# Shaping a helical minibinder around a leucine

A leucine juts from a helix near the end of our target, a thioredoxin domain-containing protein from Thermofilaceae, with an arginine one turn away. Against this helix lies an 87-residue minibinder. Every structure and every change in binding described here is a computer's prediction, with no experimental observation behind it.

The target: MTEVYAQPGPGTPNGLYVYSREKRGWVLLDRFWLGDNGVHVIYFDNTFCPACRRFDKAWFTFVEKSADRADNTYFMIALCDWFARQCSSEHSKRLFEIFDVHVSPTILFLLRENGKIKRSLKNEGSMTLDRLTLTYALFTATL

The starting binder: QLSSKEIAKRILRAVKKLAPLITSLDDVLFILQQVQQHVGDNEEIKKKLESLIKKAEAKKDKGDDSEEVIKKFVDAIIDVLEKLAAA

Predicted structure:
């Protein structure tokens, strides 16, 4: 049984979420996970962060517009209450720690090949839908 | 493995398609940095990119980010990419 959420955030568990095109929703992971191959776009989200609440519309719109055309991309949310310091999910806490996330929202673009990071771009702070779209397109243009 | 020429063509296509979304000097600088990673050994284009980056940074420092300024940088980026794609 897989827990699927329409919009992870306040009112949903802390945790790692991956967008599923099949389910048209966000799957709460029961383990720490990153794909071995492919692009990852990871939204680091704090439930207590007002800027995250303002960013949510751009993020969910971006994923909705991008997911059907983006076969090689994992869209993810790492949700905590307040960074690694206040997080009820060990998996999301671990991801915040690995990428040294101390600003929210933070959007991380990763390319992984055979379990190794080949390219990364970390945006600290909010992004407009247009900036997300531009950044994603340029990050993936050379793949 | 993609060649530098093919990479330039892909970036060029993306920039042309997304030109209306390029609305800040931060966007301009991001794109210039992406192009710079793929210029290879072309010293003429290397010098041009360095000049454009310095000019964009100077405009950003002065807050001179009008629509007209941004368009001039976008046009210059396209010109550079066309030269790389043709090489």
């Amino acid at each position: 049984m897989t827990e699927v959420y329409a919009q992870p955030g306040p009112g949903t568990p802390n945790g790692l979420y991956v967008y599923s095109r099949e389910k048209r929703g966000w799957v709460l992971l029961d383990r720490f996970w990153l794909g071995d191959n492919g692009v990852h776009v990871i939204y680091f989200d704090n439930t207590f962060c007002p800027a995250c609440r303002r960013f949510d519309k751009a993020w969910f719109t971006f994923v909705e517009k991008s997911a059907d055309r983006a076969d090689n991309t994992y869209f993810m949310i790492a949700l905590c209450d307040w960074f690694a310091r206040q997080c009820s999910s060990e998996h999301s806490k671990r991801l915040f720690e690995i990428f040294d996330v101390h600003v929210s929202p933070t959007i991380l673009f990763l390319l992984r090949e055979n379990g190794k990071i080949k390219r990364s771009l970390k945006n600290e702070g909010s992004m407009t839908l247009d900036r997300l779209t531009l950044t994603y397109a340029l990050f993936t243009a050379t793949l | 493995q993609l060649s530098s020429k093919e990479i330039a063509k892909r970036i060029l296509r993306a920039v042309k398609k997304l030109a209306p979304l390029i609305t800040s000097l931060d966007d301009v600088l991001f794109i210039l940095q992406q192009v710079q990673q793929h210029v290879g050994d072309n010293e003429e284009i290397k010098k041009k990119l360095e000049s454009l980056i310095k000019k964009a940074e100077a405009k950003k420092d002065k807050g001179d980010d009008s629509e007209e300024v941004i368009k001039k940088f976008v046009d210059a980026i396209i010109d550079v990419l066309e030269k790389l794609a043709a090489a």

Residues numbered 119 and above belong to the target, and all lower numbers to the binder. The leucine is L134 and the arginine R131. The helix ends in a tail, T142 and L143, and beside it runs a strand carrying R119, S120 and L121. Each mutant is compared with the working design, the best so far.

## The tail and the arginine

L2 only grazes T142, while D27 forms a salt bridge with R131 and rests on L134. What happens with L2Y and D27N together? The result is a predicted loss. Y2 reaches L143 and N27 stays on L134, but the salt bridge goes, as does R10's hydrogen bond to the L143 backbone. The missing charge may contribute.

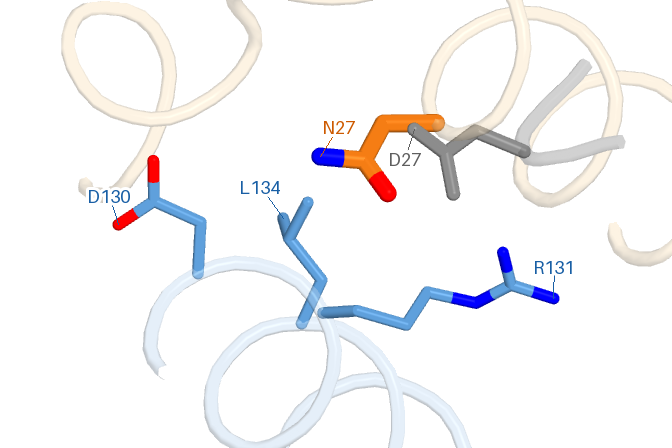
D27N beside the target's D130, R131 and L134, with the old side chain gray, the new one orange and target residues blue. Only one of the repeated predictions is pictured each time, with dashes for its possible hydrogen bonds; the description keeps to bonds found in a majority of the models.

What does L2Y do alone, replacing that grazing leucine and sparing D27? It brings a large predicted loss, and the binder cannot be placed reliably. The ring may be awkward near the tail, though the contacts do not explain why the double mutant suffers less.

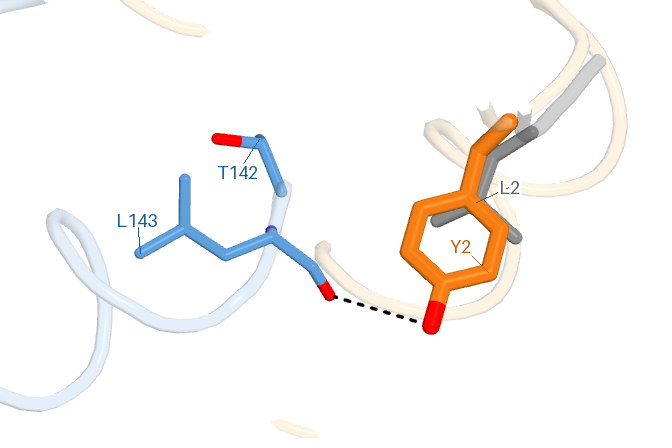
L2Y near the target's T142 and L143.

I7 leans on T142. Can I7L, a swap between isomers, do the same job? The predicted loss is large, with no trustworthy arrangement of the complex. Leucine branches farther from the backbone, but there are no contacts to show whether that matters.

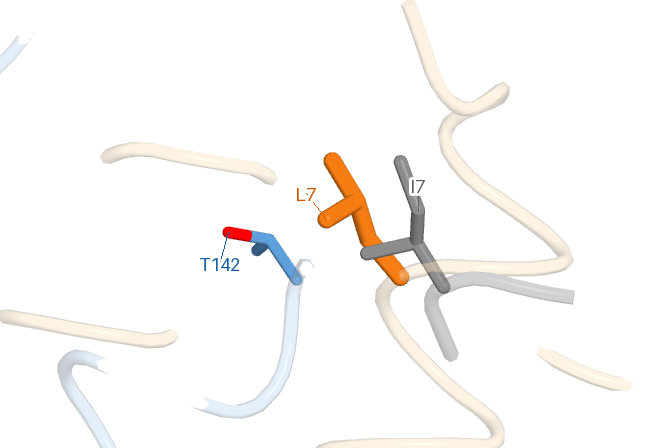
I7L beside the target's T142.

R10 touches A141 and hydrogen-bonds to the L143 backbone, and D27 pairs with R131. What if R10L and D27L make both hydrophobic? Again there is a large predicted loss and no dependable structure. Leucine side chains can make neither polar link, which is a likely cause, although the two effects cannot be separated.

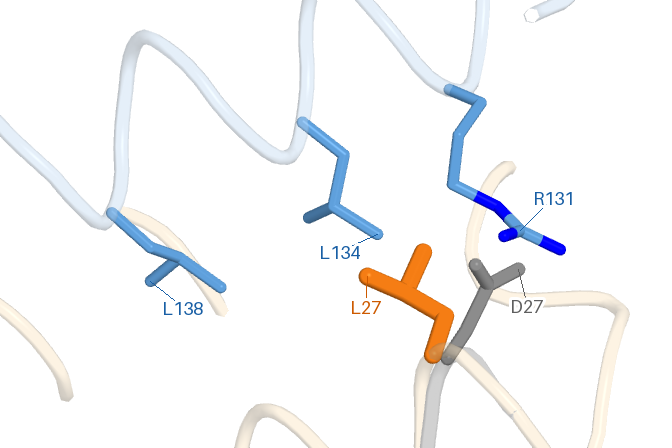
D27L, laid onto the earlier design's pose, near the target's R131, L134 and L138.

## The fourth helix of the binder

E68 has no lasting contact with the target. Does E68A matter? Predicted binding is essentially unchanged. The alanine makes no steady contact either, so this charge seems dispensable. We keep the starting design.

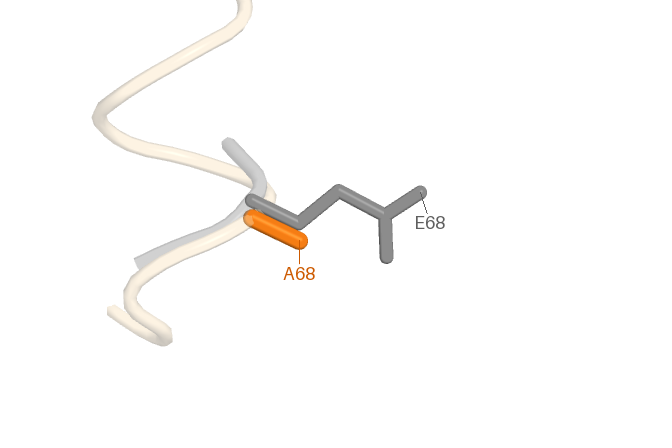
E68A, with no target residue close enough to draw.

## Between the target's helix and strand

F30, on the binder's second helix, lies against L121, T135 and L138. How does F30M fare? It gives a large predicted gain and becomes the working design. M30 touches L134, T135 and L138. Q34 gives up its hydrogen bond to R119, settles against L121 and bonds to the T135 backbone, while R10 gains a bond to the T142 backbone. A slim, flexible chain probably fits along the helix and leaves room for Q34.

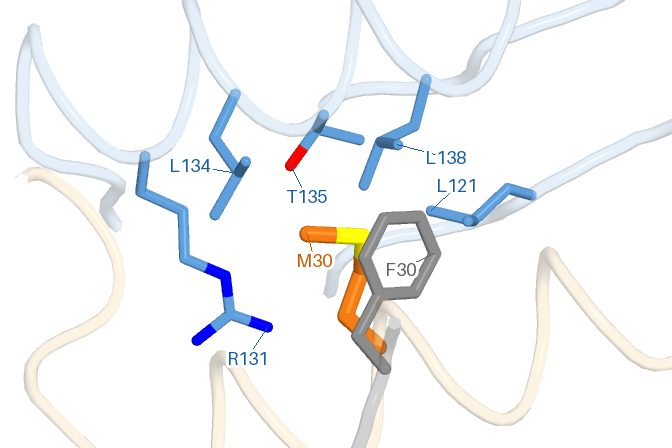
F30M among the target's L121, R131, L134, T135 and L138.

With M30 on L134, T135 and L138, what does the greater surface of M30W offer? A large predicted loss follows. W30 touches L121 and T135, and the contacts Q34 and R10 have just gained disappear. Like phenylalanine, tryptophan seems to take space that Q34 could use.

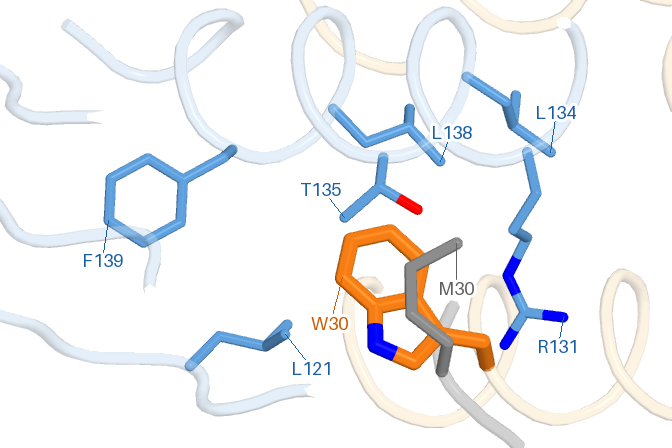
M30W among the target's L121, L134, T135, L138 and F139.

Farther along, Q33 has no steady partner, and H38 sits against R119 and T142. How do Q33N and H38N change things? They produce a large predicted loss, leaving the binder's position uncertain. H38 is the likelier culprit because it touches the target, but asparagine also favors helices less than glutamine does.

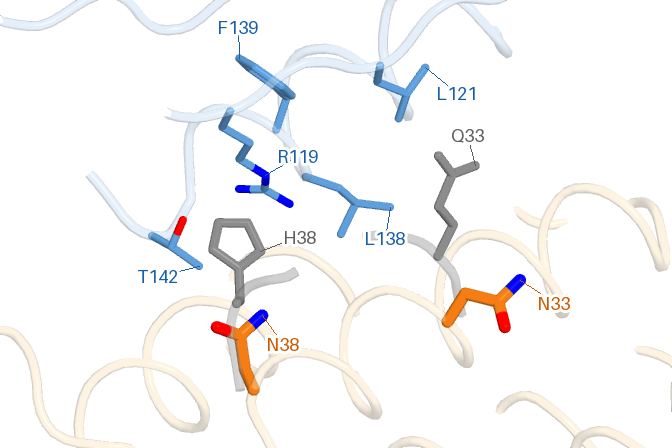
H38N and Q33N, with the target's R119, L121, L138, F139 and T142.

## Around L134

L18 helps cover L134, and Q37 hydrogen-bonds to the S120 backbone. What comes of L18A with Q37K? This mutant suffers a large predicted loss and yields no reliable complex. Alanine may leave a gap, and lysine may fail to reproduce the amide's bond. Either could be responsible.

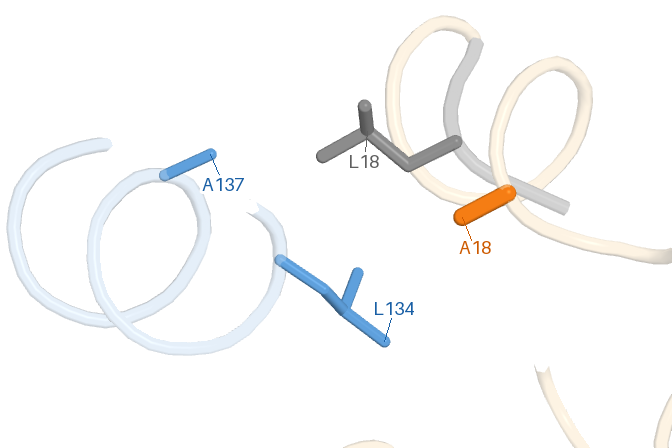
L18A beside the target's L134 and A137.

Now take I7, on T142, and L18, on L134. Where do I7L and L18T lead? They lead to a predicted gain, and both enter the working design. Each new residue keeps its predecessor's partner. L21 now reaches L134 and M30 reaches R131, while L2 leaves T142. The smaller threonine may let its neighbors close in. Yet I7L alone fares badly in the starting design, so its effect seems to depend on context, and neither mutation can claim the credit.

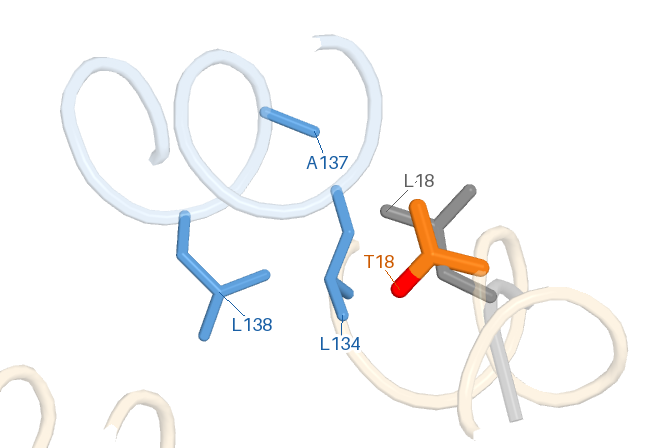
L18T near the target's L134, A137 and L138.

L21 now spans D130, T133 and L134, and M30 lies along R131, L134 and T135. What should we expect of L21A with M30F? The outcome is a large predicted loss, with no credible placement of the binder. Both mutations alter the cover over L134, which may be why.

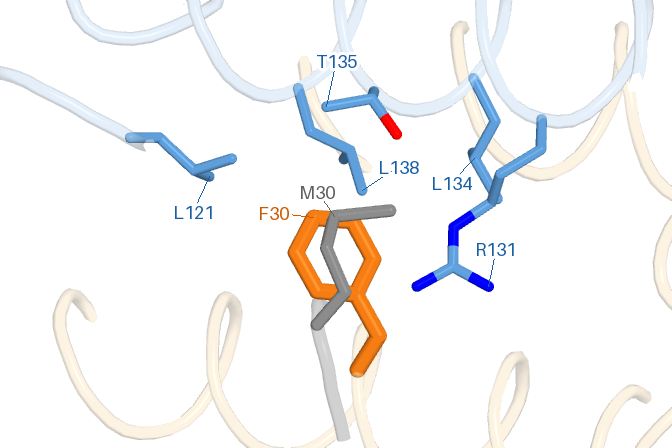
M30F with the target's L121, R131, L134, T135 and L138.

And M30F alone, replacing the methionine along R131, L134 and T135? That is enough for a large predicted loss. F30 touches L121, R131, T135 and L138, but not L134. Meanwhile L21 leaves L134, I31 leaves L138 and Q34 leaves L121. The ring apparently makes its own contacts at its neighbors' expense.

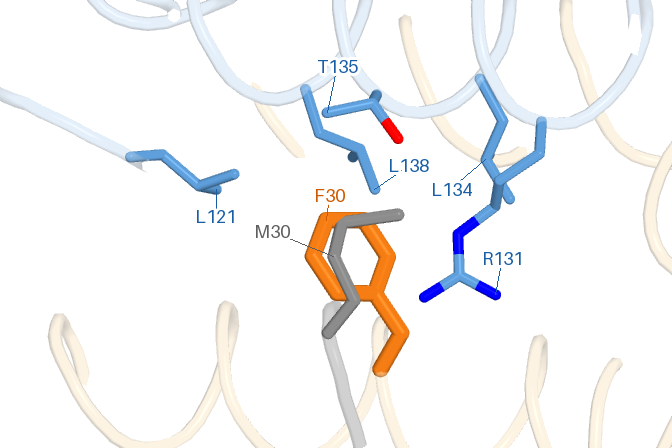
M30F amid the target's L121, R131, L134, T135 and L138.

Suppose we keep M30 and pair L21A, at the residue spanning D130, T133 and L134, with V80T, which has no steady target contact? Here too the predicted loss is large. A21 retains only D130, and T80 stays off the target. D27 slips from L134 and leans on R131, while R10 and I11 stop pressing against T142. Alanine is probably too short, although a polar T80 could also unsettle the binder's fold.

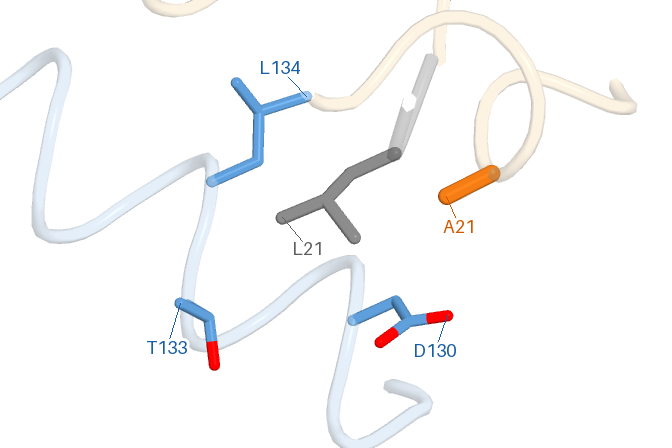
L21A facing the target's D130, T133 and L134.

## The second helix of the binder

L25 has no stable target contact, whereas M30 meets R131, L134 and T135. What is the effect of L25N with M30F? It is a large predicted loss. N25 finds no partner, and F30 again turns toward L121. L21 loses L134, and Q34 loses both L121 and its bond to the T135 backbone. The resemblance to M30F alone suggests the ring suffices to explain this.

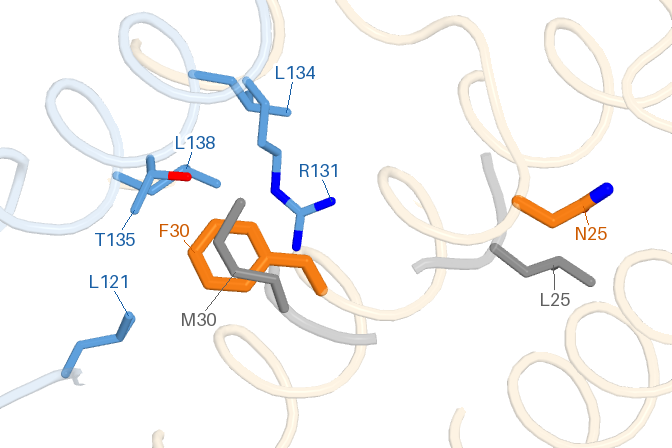
M30F and L25N, with the target's L121, R131, L134, T135 and L138.

Q34 nestles against L121, L138 and F139 and hydrogen-bonds to the backbone of T135 and F139. What if Q34T accompanies M30F, one turn away along L134? The pair gives a large predicted loss. F30 takes its familiar place, T34 merely brushes L138 and T142, and the packing of R10 on T142 and L21 on L134 is gone. Threonine looks too short for glutamine's job, but M30F obscures its separate cost.

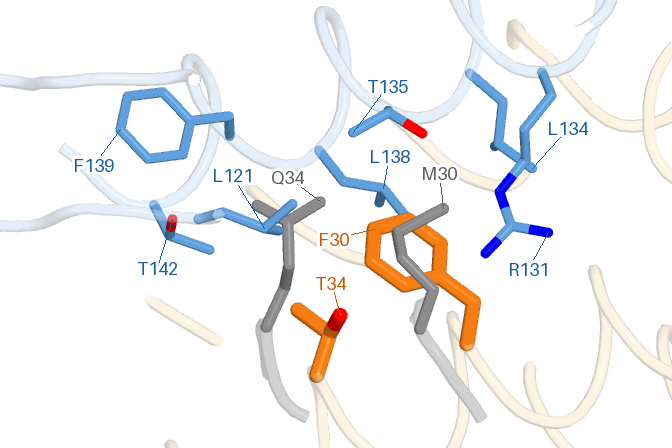
M30F and Q34T near the target's L121, T135, L138, F139 and T142.

D27 still pairs with R131 and touches L134. Is the charge needed, or will D27N alone serve? The prediction is a large loss. N27 still touches L134 and hydrogen-bonds to R131, but R10, L21 and M30 lose packing against T142, L134 and T135, respectively. Since the shapes are so alike, the charge probably helps hold the interface in register.

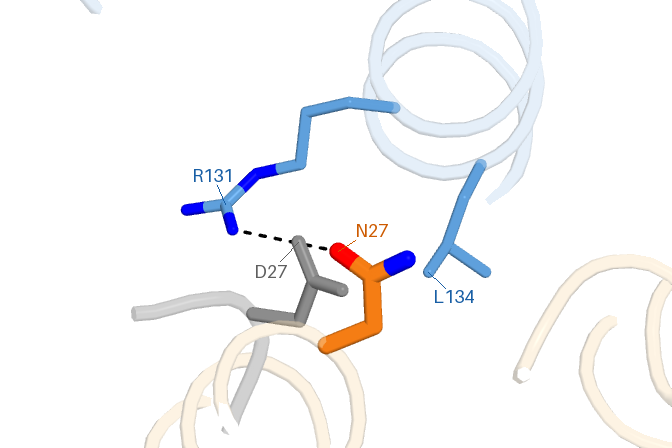
D27N next to the target's R131 and L134.

I31 touches L134 and L138, and Q33 has no steady partner. What do I31V and Q33R bring? They bring a predicted gain, and both are kept. V31 touches only L134, and R33 makes no lasting contact. Valine might ease crowding, or arginine might steady the helix, but the contacts do not explain the result.

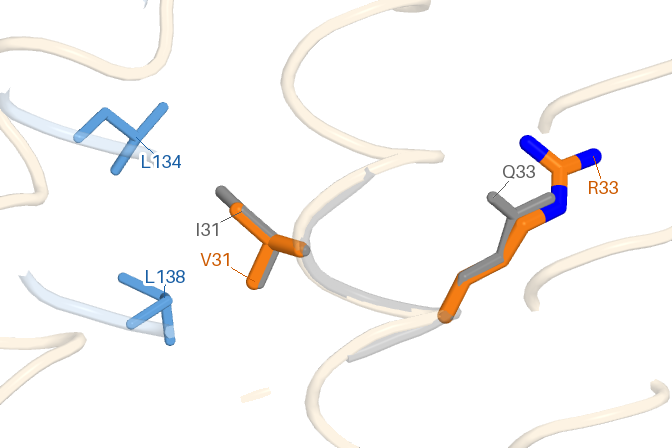
I31V beside the target's L134 and L138.

## What the target asks of a binder

This working design is the best overall. It carries I7L, L18T, F30M, I31V and Q33R, has a confidently modelled interface, and shows a large predicted gain over the start.

Its sequence: QLSSKELAKRILRAVKKTAPLITSLDDVLMVLRQVQQHVGDNEEIKKKLESLIKKAEAKKDKGDDSEEVIKKFVDAIIDVLEKLAAA

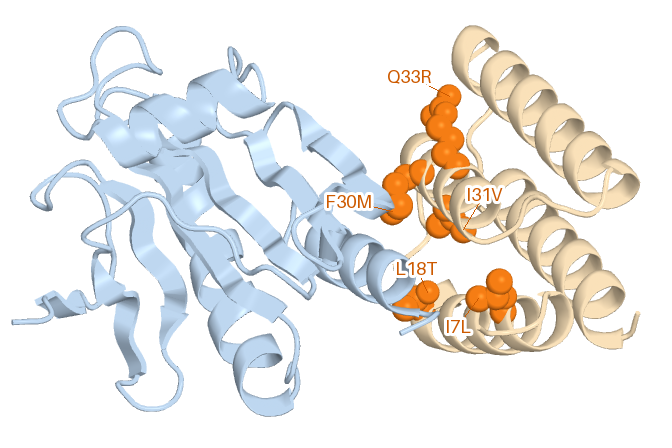
The whole final complex, with the target pale blue, the binder pale orange and side chains that differ from the start as orange spheres.

The predictions favor a snug, largely nonpolar collar around the target's L134, built from the binder's T18, L21, I22, M30 and V31. The clearest preferences, each tested alone, are flexible methionine over aromatic rings at position 30, and charged aspartate over asparagine at position 27, opposite R131.

Around that collar, the favored design uses polar side chains long enough to reach the target's backbone: Q34 to T135 and F139, Q37 to S120, H38 to L138, and R10 to T142 and L143. Aliphatic L7 and I11 cover T142. Support for the individual polar residues is less direct, because each was changed only alongside another mutation.

The predictions argue against rings at position 30, a neutral residue at 27 and tyrosine at 2, and more tentatively against alanine at 18 or 21 and shorter side chains at 34 or 38. On this surface, a side chain seems most useful when it lets its neighbors reach the target too.